# Fitting a helical minibinder to glycine cleavage system H protein

The site on glycine cleavage system H protein posed a mixed chemical problem. Hydrophobic side chains lay among glutamates and aspartates, so a binder had to cover nonpolar surface while leaving the nearby charges access to water or a polar partner. A 67-residue minibinder was the starting point. All structures and outcomes described here were computed, and none was measured experimentally.

Target sequence: MMNWEFREGLKYSKDHEWVRVDEGNLVIVGITDYAQHKLGDVVFVELPEVDDEVKAGESMGVIESVKAVADVFSAIDGVVTEVNEDLLDQPELLNQEPFEGGWIAKIELSNEGQLNELLDMEGYKEFIRQEEEG

Starting binder: MSEEEILAEMAAIDDPVEAFRALRERRNRALRRAGGDRRLRRRIRKFYNRIFRRLARIHQARYAARQ

Backbone model:
Amino acid sequence: MMNWEFREGLKYSKDHEWVRVDEGNLVIVGITDYAQHKLGDVVFVELPEVDDEVKAGESMGVIESVKAVADVFSAIDGVVTEVNEDLLDQPELLNQEPFEGGWIAKIELSNEGQLNELLDMEGYKEFIRQEEEG
Amino acid sequence: MSEEEILAEMAAIDDPVEAFRALRERRNRALRRAGGDRRLRRRIRKFYNRIFRRLARIHQARYAARQ
């Protein structure tokens, strides 16, 4: 059985993105360890732009690997305040440190209540278990 | 160089990791030359994002053909 990494205290989406609450209504977002394993070696990341509006369920970026392409779907509504420009030079950070150096964007939430609709770590683990077992 | 010329140069690199690294370096040089000009940086990113997508399709097709 595969041993995926998870982090307590994060919120997770069914599109395999994590959300960390930083301070107040600021959040940091990225992809999960499960997602980066499914993608394989990442070679390019299309980041959102600072000041972009993002909406839950809509693509805010694209990750390309040698074998696959995946949209980065926003889990929340908000405005992008910062992007991880290290990914322009080192996209492999998404593989190596998906929860740390591989963060994608910082977003100022428009609706903090949306966090309550996301999965916690245990809920996400169960979601993945069901996806893998079919 | 035109989009087509850059794509052809990158696609000639057989190793996809090397090809994408070379394309990233080319884009990053252009971004460094643009400095803090946000409009120009956005145009550079859009120009190169299209090339990255096309290069990815080429290498994904090559990967699929080897399976």

From the binder's second helix, F20 rested against target V43 and F44, while R24, R27 and N28 reached the target helix bearing L88, D89 and P91. The binder's third helix presented arginines to acidic residues, F52 to target F44, and Q60 and Y63 to the region around target K67. Each candidate carried one substitution and was compared with the current lead, initially the starting binder.

## Candidate 1: R42G

With R42G in the binder, the complex was predicted to form about as readily as before. Binder R42, in the third helix, had leaned against target loop residue E49, whereas glycine made no lasting contact. Binder R45 also switched its salt bridge from target E49 to E85. The R42 contact appeared dispensable, and the lead stayed unchanged.

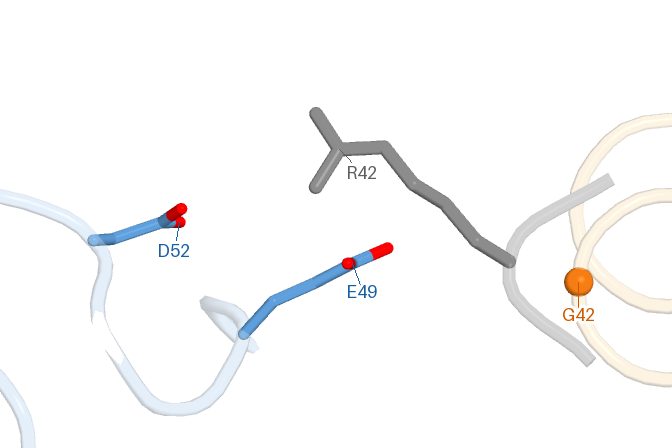
R42G near target E49 and D52, with the old side chain gray, the new residue orange and target residues blue. In every panel, a dashed line is a polar contact in that particular model; the text goes by what most predictions agree on, which may be fewer bonds.

## Candidate 2: Y63R

Introduced into the current lead, Y63R produced essentially no change in predicted binding. Near the end of the third helix, arginine kept tyrosine's packing against target K67 and added a hydrogen bond to the target V66 backbone. Binder R45 gained a salt bridge with target E85, but binder P16 left target V66 and binder Q60 lost its hydrogen bond to the target A68 backbone. Gains and losses may have cancelled, and the substitution was not kept.

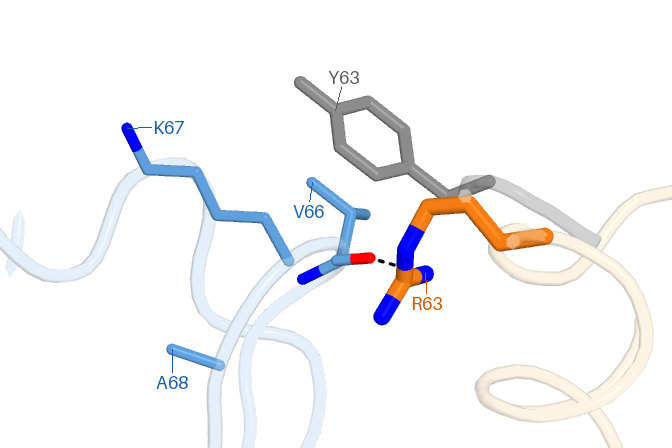
Y63R beside target V66, K67 and A68.

## Candidate 3: E25G

For the E25G variant, binding was expected to be on par with the current lead's. Neither glutamate nor glycine at this second-helix position made a persistent target contact, which probably explained the indifference. The lead retained E25.

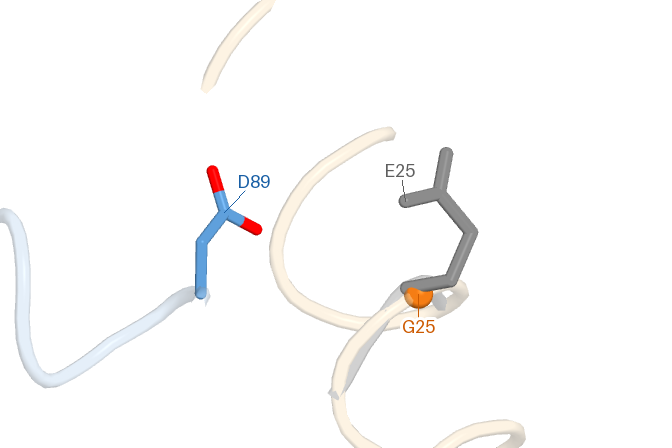
E25G with target D89.

## Candidate 4: Q60D

The prediction for Q60D was weaker binding. Binder Q60, in the third helix, had hydrogen-bonded to the backbone of target S65 and A68 and nestled against K67 and A68. The variant could not be placed reliably, so its contacts were unknown. Aspartate is shorter and lacks glutamine's hydrogen-bond donor, plausibly a poor match for this stretch of backbone. Q60 stayed.

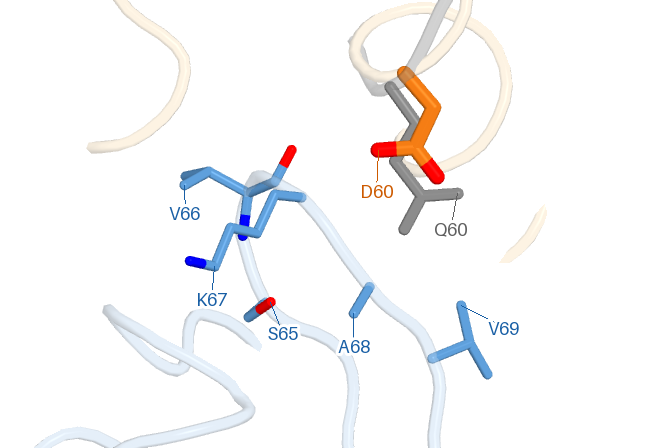
Q60D laid onto the earlier design's pose, beside target S65 through V69.

## Candidate 5: R45Y

When the binder underwent R45Y, its complex was predicted to form far more readily. This third-helix position exchanged a salt bridge with target E49 for packing against target L88. Elsewhere, binder R24 gained packing and binder R27 a salt bridge with target D89, and binder Q60 gained a hydrogen bond to target E64. Binder R38 lost its salt bridge with target D51, and binder R42 its contact with E49.

An aromatic ring can shield leucine from water, whereas exposed salt bridges often contribute little. The gain may have come from that packing, the wider rearrangement, or both. This candidate became the current lead.

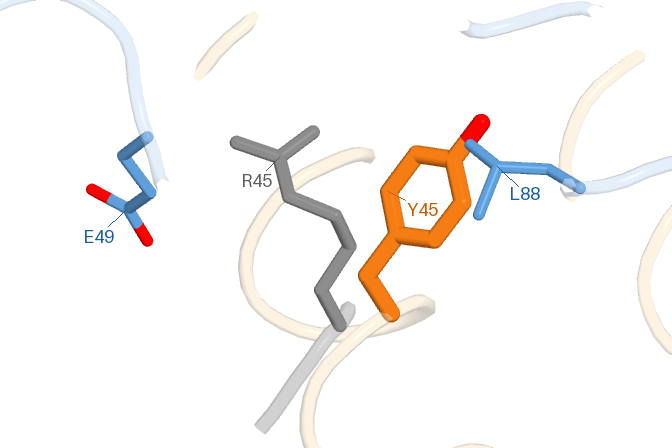
R45Y with target E49 and L88.

## Candidate 6: R24I

Placed in the new lead, R24I produced no net change in modelled binding. Binder R24 had hydrogen-bonded to the backbone of target V43 and D89 and lain against D89 and P91. Isoleucine kept only the P91 contact, while binder R21 gained a salt bridge with target E92. Aliphatic packing and the new charge pair may have offset the lost hydrogen bonds. The substitution was not carried forward.

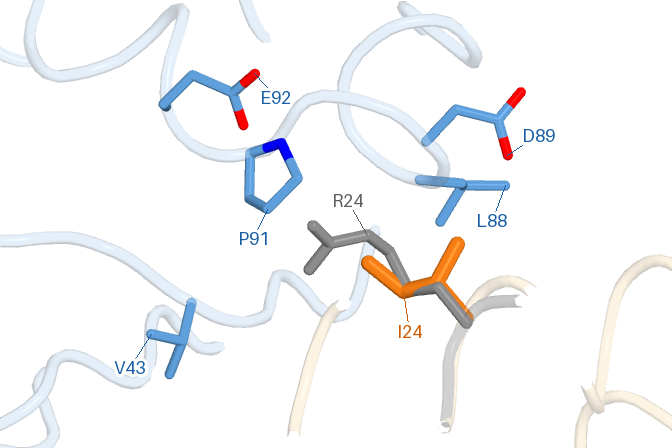
R24I among target V43, D89, P91 and E92.

## Candidate 7: Y63R

For Y63R, now in the lead carrying Y45, binding was expected to be far weaker. Arginine again preserved the contact with target K67 and this time formed a salt bridge with target E64. Binder F20 also met E64, and binder R41 paired with target E85. However, binder P16 lost target V66, and binder R24 lost its packing and backbone hydrogen bond at target D89.

The same substitution had been neutral in the starting binder, so its effect depended on the background, perhaps because it disturbed the arrangement that accompanied Y45. Y63 stayed.

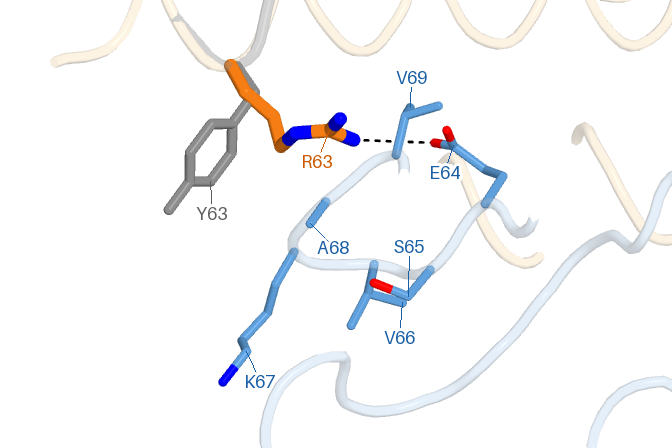
Y63R near target E64 through V69, with the old binder laid onto the new pose.

## Candidate 8: R24F

The computed call on R24F was much weaker binding. Phenylalanine touched target P91 but gave up arginine's D89 packing and its hydrogen bonds to the V43 and D89 backbone. Isoleucine had lost these without penalty, so their loss alone was an insufficient explanation. The rigid ring may have fitted poorly, and no compensating salt bridge appeared. The lead was unchanged.

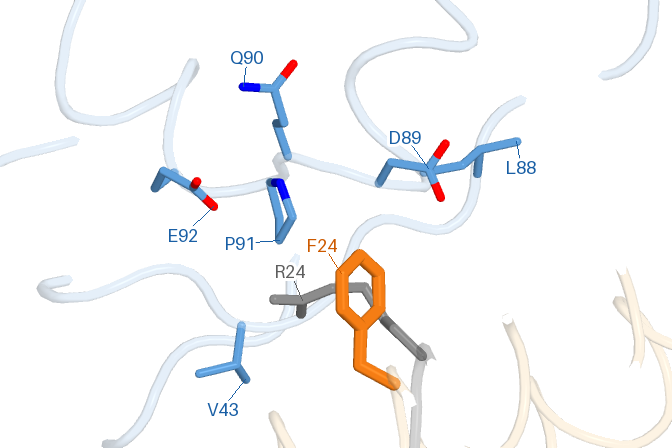
R24F among target V43, D89 and P91.

## Candidate 9: F20W

With F20W, the complex was predicted to form far less readily. Binder F20 had covered target V43 and F44, a hydrophobic patch on a strand. No trustworthy placement emerged for the variant, leaving it an inference that tryptophan's larger ring did not fit the space. F20 was retained.

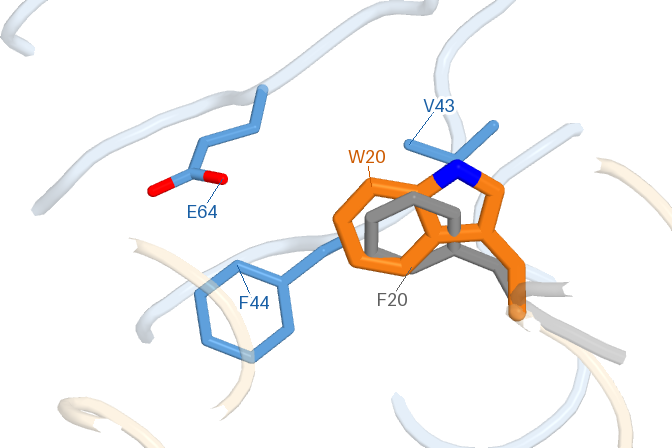
F20W with target V43, F44 and E64.

## Candidate 10: H59F

Introduced into the current lead, H59F produced a gain in predicted binding. Histidine and phenylalanine at this third-helix position each only grazed target V66, so the contacts did not explain the result. A less polar ring may have suited the edge of the interface or the binder's own fold. F59 joined Y45 in the lead.

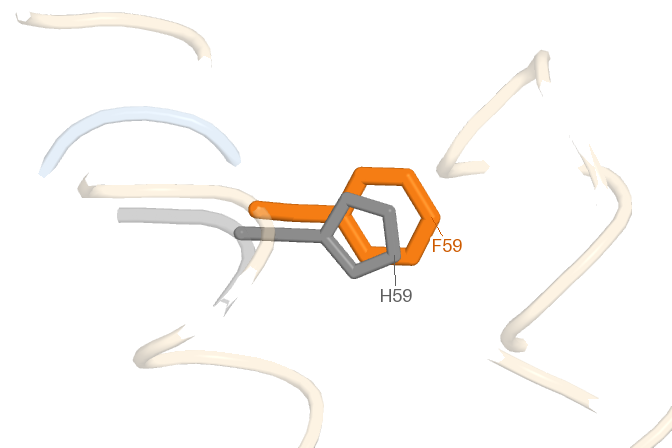
H59F, with no target residue close enough to be drawn.

## Candidate 11: R24Y

For the R24Y variant, binding was expected to be far weaker than the current lead's. Tyrosine preserved the hydrogen bond to the target V43 backbone and the packing against D89 and P91, but lost the D89 backbone bond. Binder F20, a helical turn away, also lost contact with target F44. Together with R24F, this suggested that an aromatic ring was hard to accommodate here. R24 stayed.

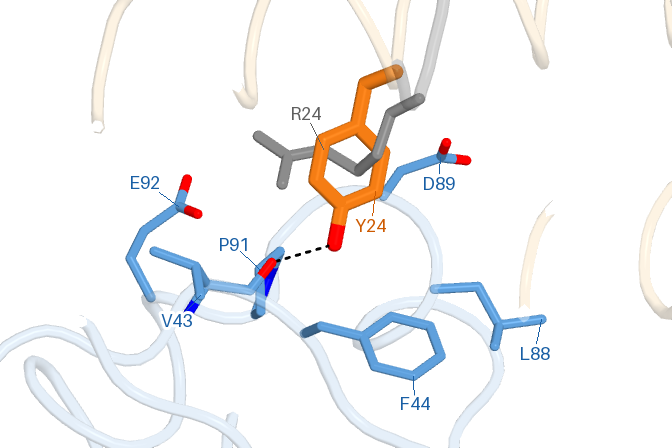
R24Y among target V43, F44, D89 and P91.

## Candidate 12: R27D

The prediction for R27D was a large loss of binding. Binder R27, in the second helix, had donated a hydrogen bond to the target L88 backbone and formed a salt bridge with D89. The variant's position on the target was uncertain. Aspartate could supply neither interaction and would probably be repelled by D89. The substitution was dropped.

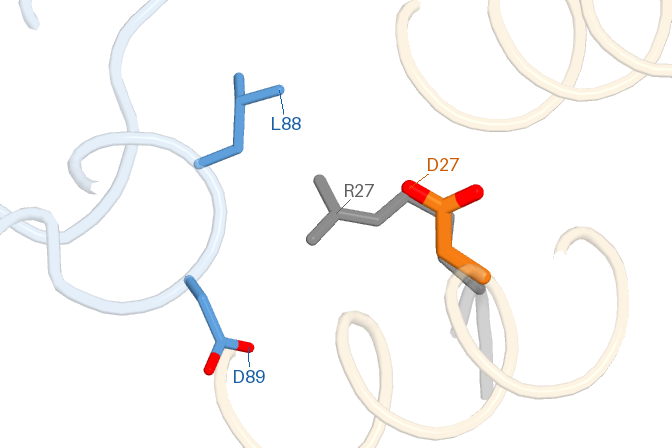
R27D with target L88 and D89.

## Candidate 13: F52M

Once the binder carried F52M, its complex was predicted to form more readily. Both side chains lay against target F44 from the third helix, so no new partner accounted for the gain. Methionine is hydrophobic but flexible, and may have conformed to the target ring better than phenylalanine did. M52 was carried forward with Y45 and F59.

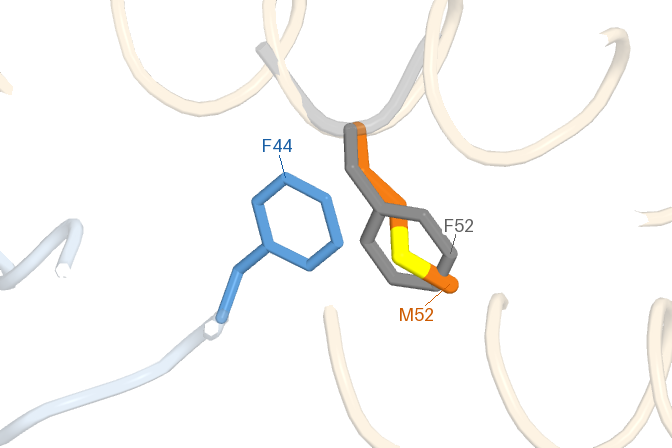
F52M beside target F44.

## Candidate 14: R57L

Added to the current lead, R57L produced a loss in modelled binding. In this lead, binder R57 reached from the third helix to form a salt bridge with target strand residue E64. Leucine, shorter and uncharged, found no stable partner, suggesting that the charge pair had been useful. R57 was kept.

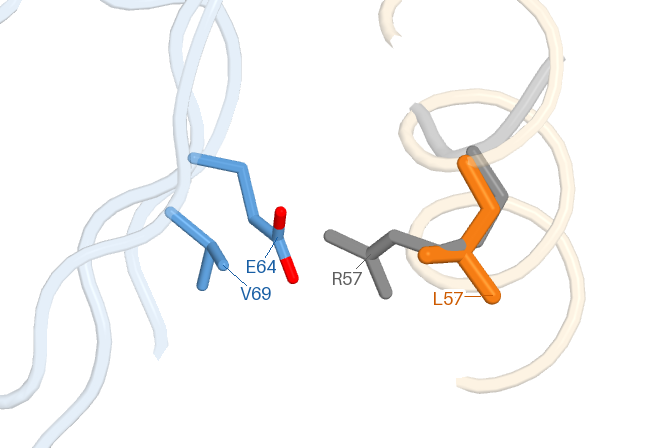
R57L with target E64 and V69.

## Candidate 15: R27P

For the R27P variant, expected binding fell far below the current lead's. Proline made no sustained target contact, forfeiting the L88 backbone hydrogen bond and the D89 salt bridge. Lacking a backbone amide hydrogen, it may also have distorted the binder's second helix. The lead was unchanged.

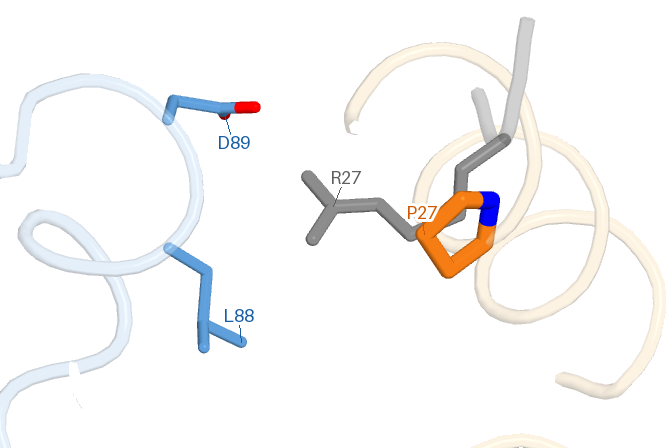
R27P with target L88 and D89.

## Candidate 16: Y63L

The computed call on Y63L was much weaker binding. Leucine still rested against target K67, as tyrosine had, so the contacts offered no clear explanation. A broad aromatic face may have suited lysine's long chain and positive charge better than a branched aliphatic group did. Y63 was retained.

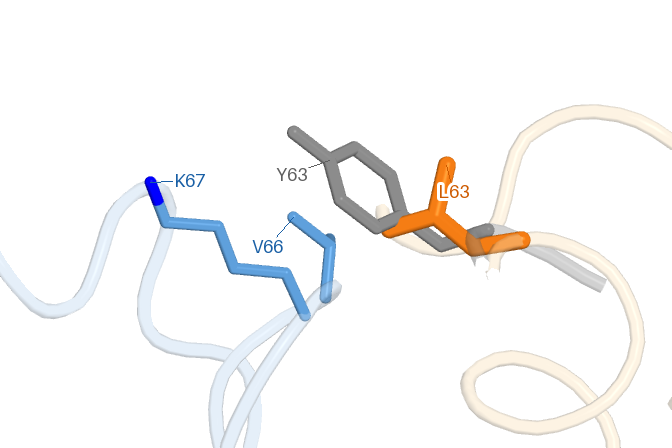
Y63L beside target V66 and K67.

## Candidate 17: R27M

With R27M, the complex was predicted to form far less readily. Methionine held no lasting target contact in place of arginine's bonds to the L88 backbone and D89. Because methionine is uncharged and comfortable in helices, repulsion and helix disruption could not explain every result at binder position 27. The loss of arginine's polar interactions was the likeliest shared cause, and R27 stayed.

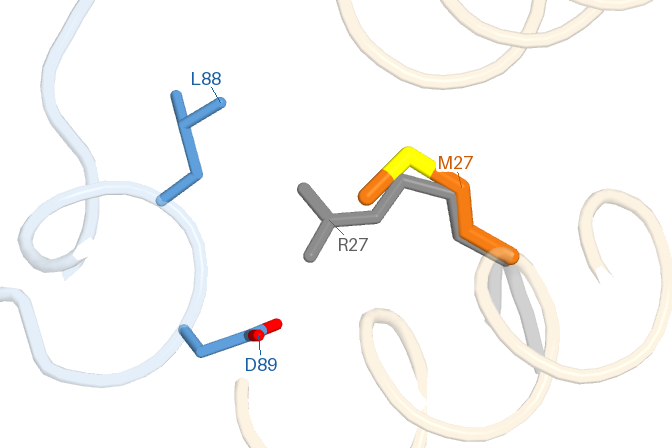
R27M with target L88 and D89.

## The final design: R45Y+F52M+H59F

The best design overall was candidate 13, carrying R45Y+F52M+H59F. It was predicted to bind far better than the starting binder, and its interface was modelled with confidence.

Final binder: MSEEEILAEMAAIDDPVEAFRALRERRNRALRRAGGDRRLRRRIYKFYNRIMRRLARIFQARYAARQ

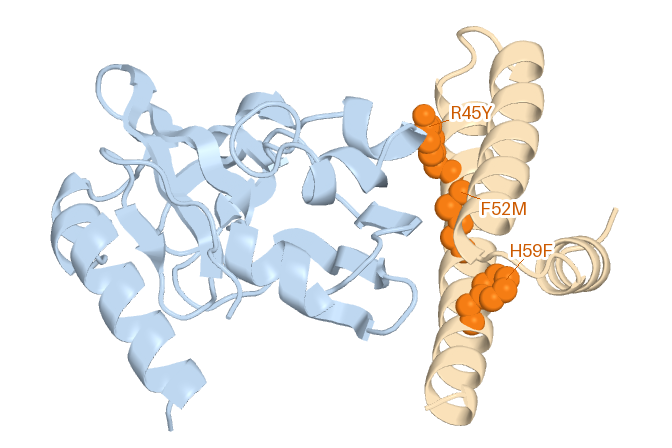
The whole final complex, with the target pale blue, the binder pale orange and the side chains from R45Y+F52M+H59F as orange spheres.

## What this target wanted from a binder

The predictions favored hydrophobic cover of the right size over target V43 and F44: phenylalanine rather than tryptophan at binder position 20, and methionine over phenylalanine at 52. Around that patch they favored long polar side chains. Binder R27 engaged target L88 and D89, binder R57 paired with target E64, and binder Q60 bonded to E64 and the neighboring target backbone. Binder P16, N28, N49, R53 and A56 also lined the final interface, but were never varied.

Tyrosine at binder position 45 gave the largest predicted gain, although its contact with target L88 was not evident in the final model, where binder R42 had formed a salt bridge with target E49. Phenylalanine was favored at 59 for unclear reasons, and tyrosine was the safest choice at 63, against target K67. Binder position 24 accepted arginine or isoleucine beside target P91.

The predictions argued against phenylalanine or tyrosine at binder position 24, every tested replacement of R27, leucine at 57 or 63, aspartate at 60, and arginine at 63 once Y45 was present. Even on this acidic surface, they favored positive charge only at particular positions.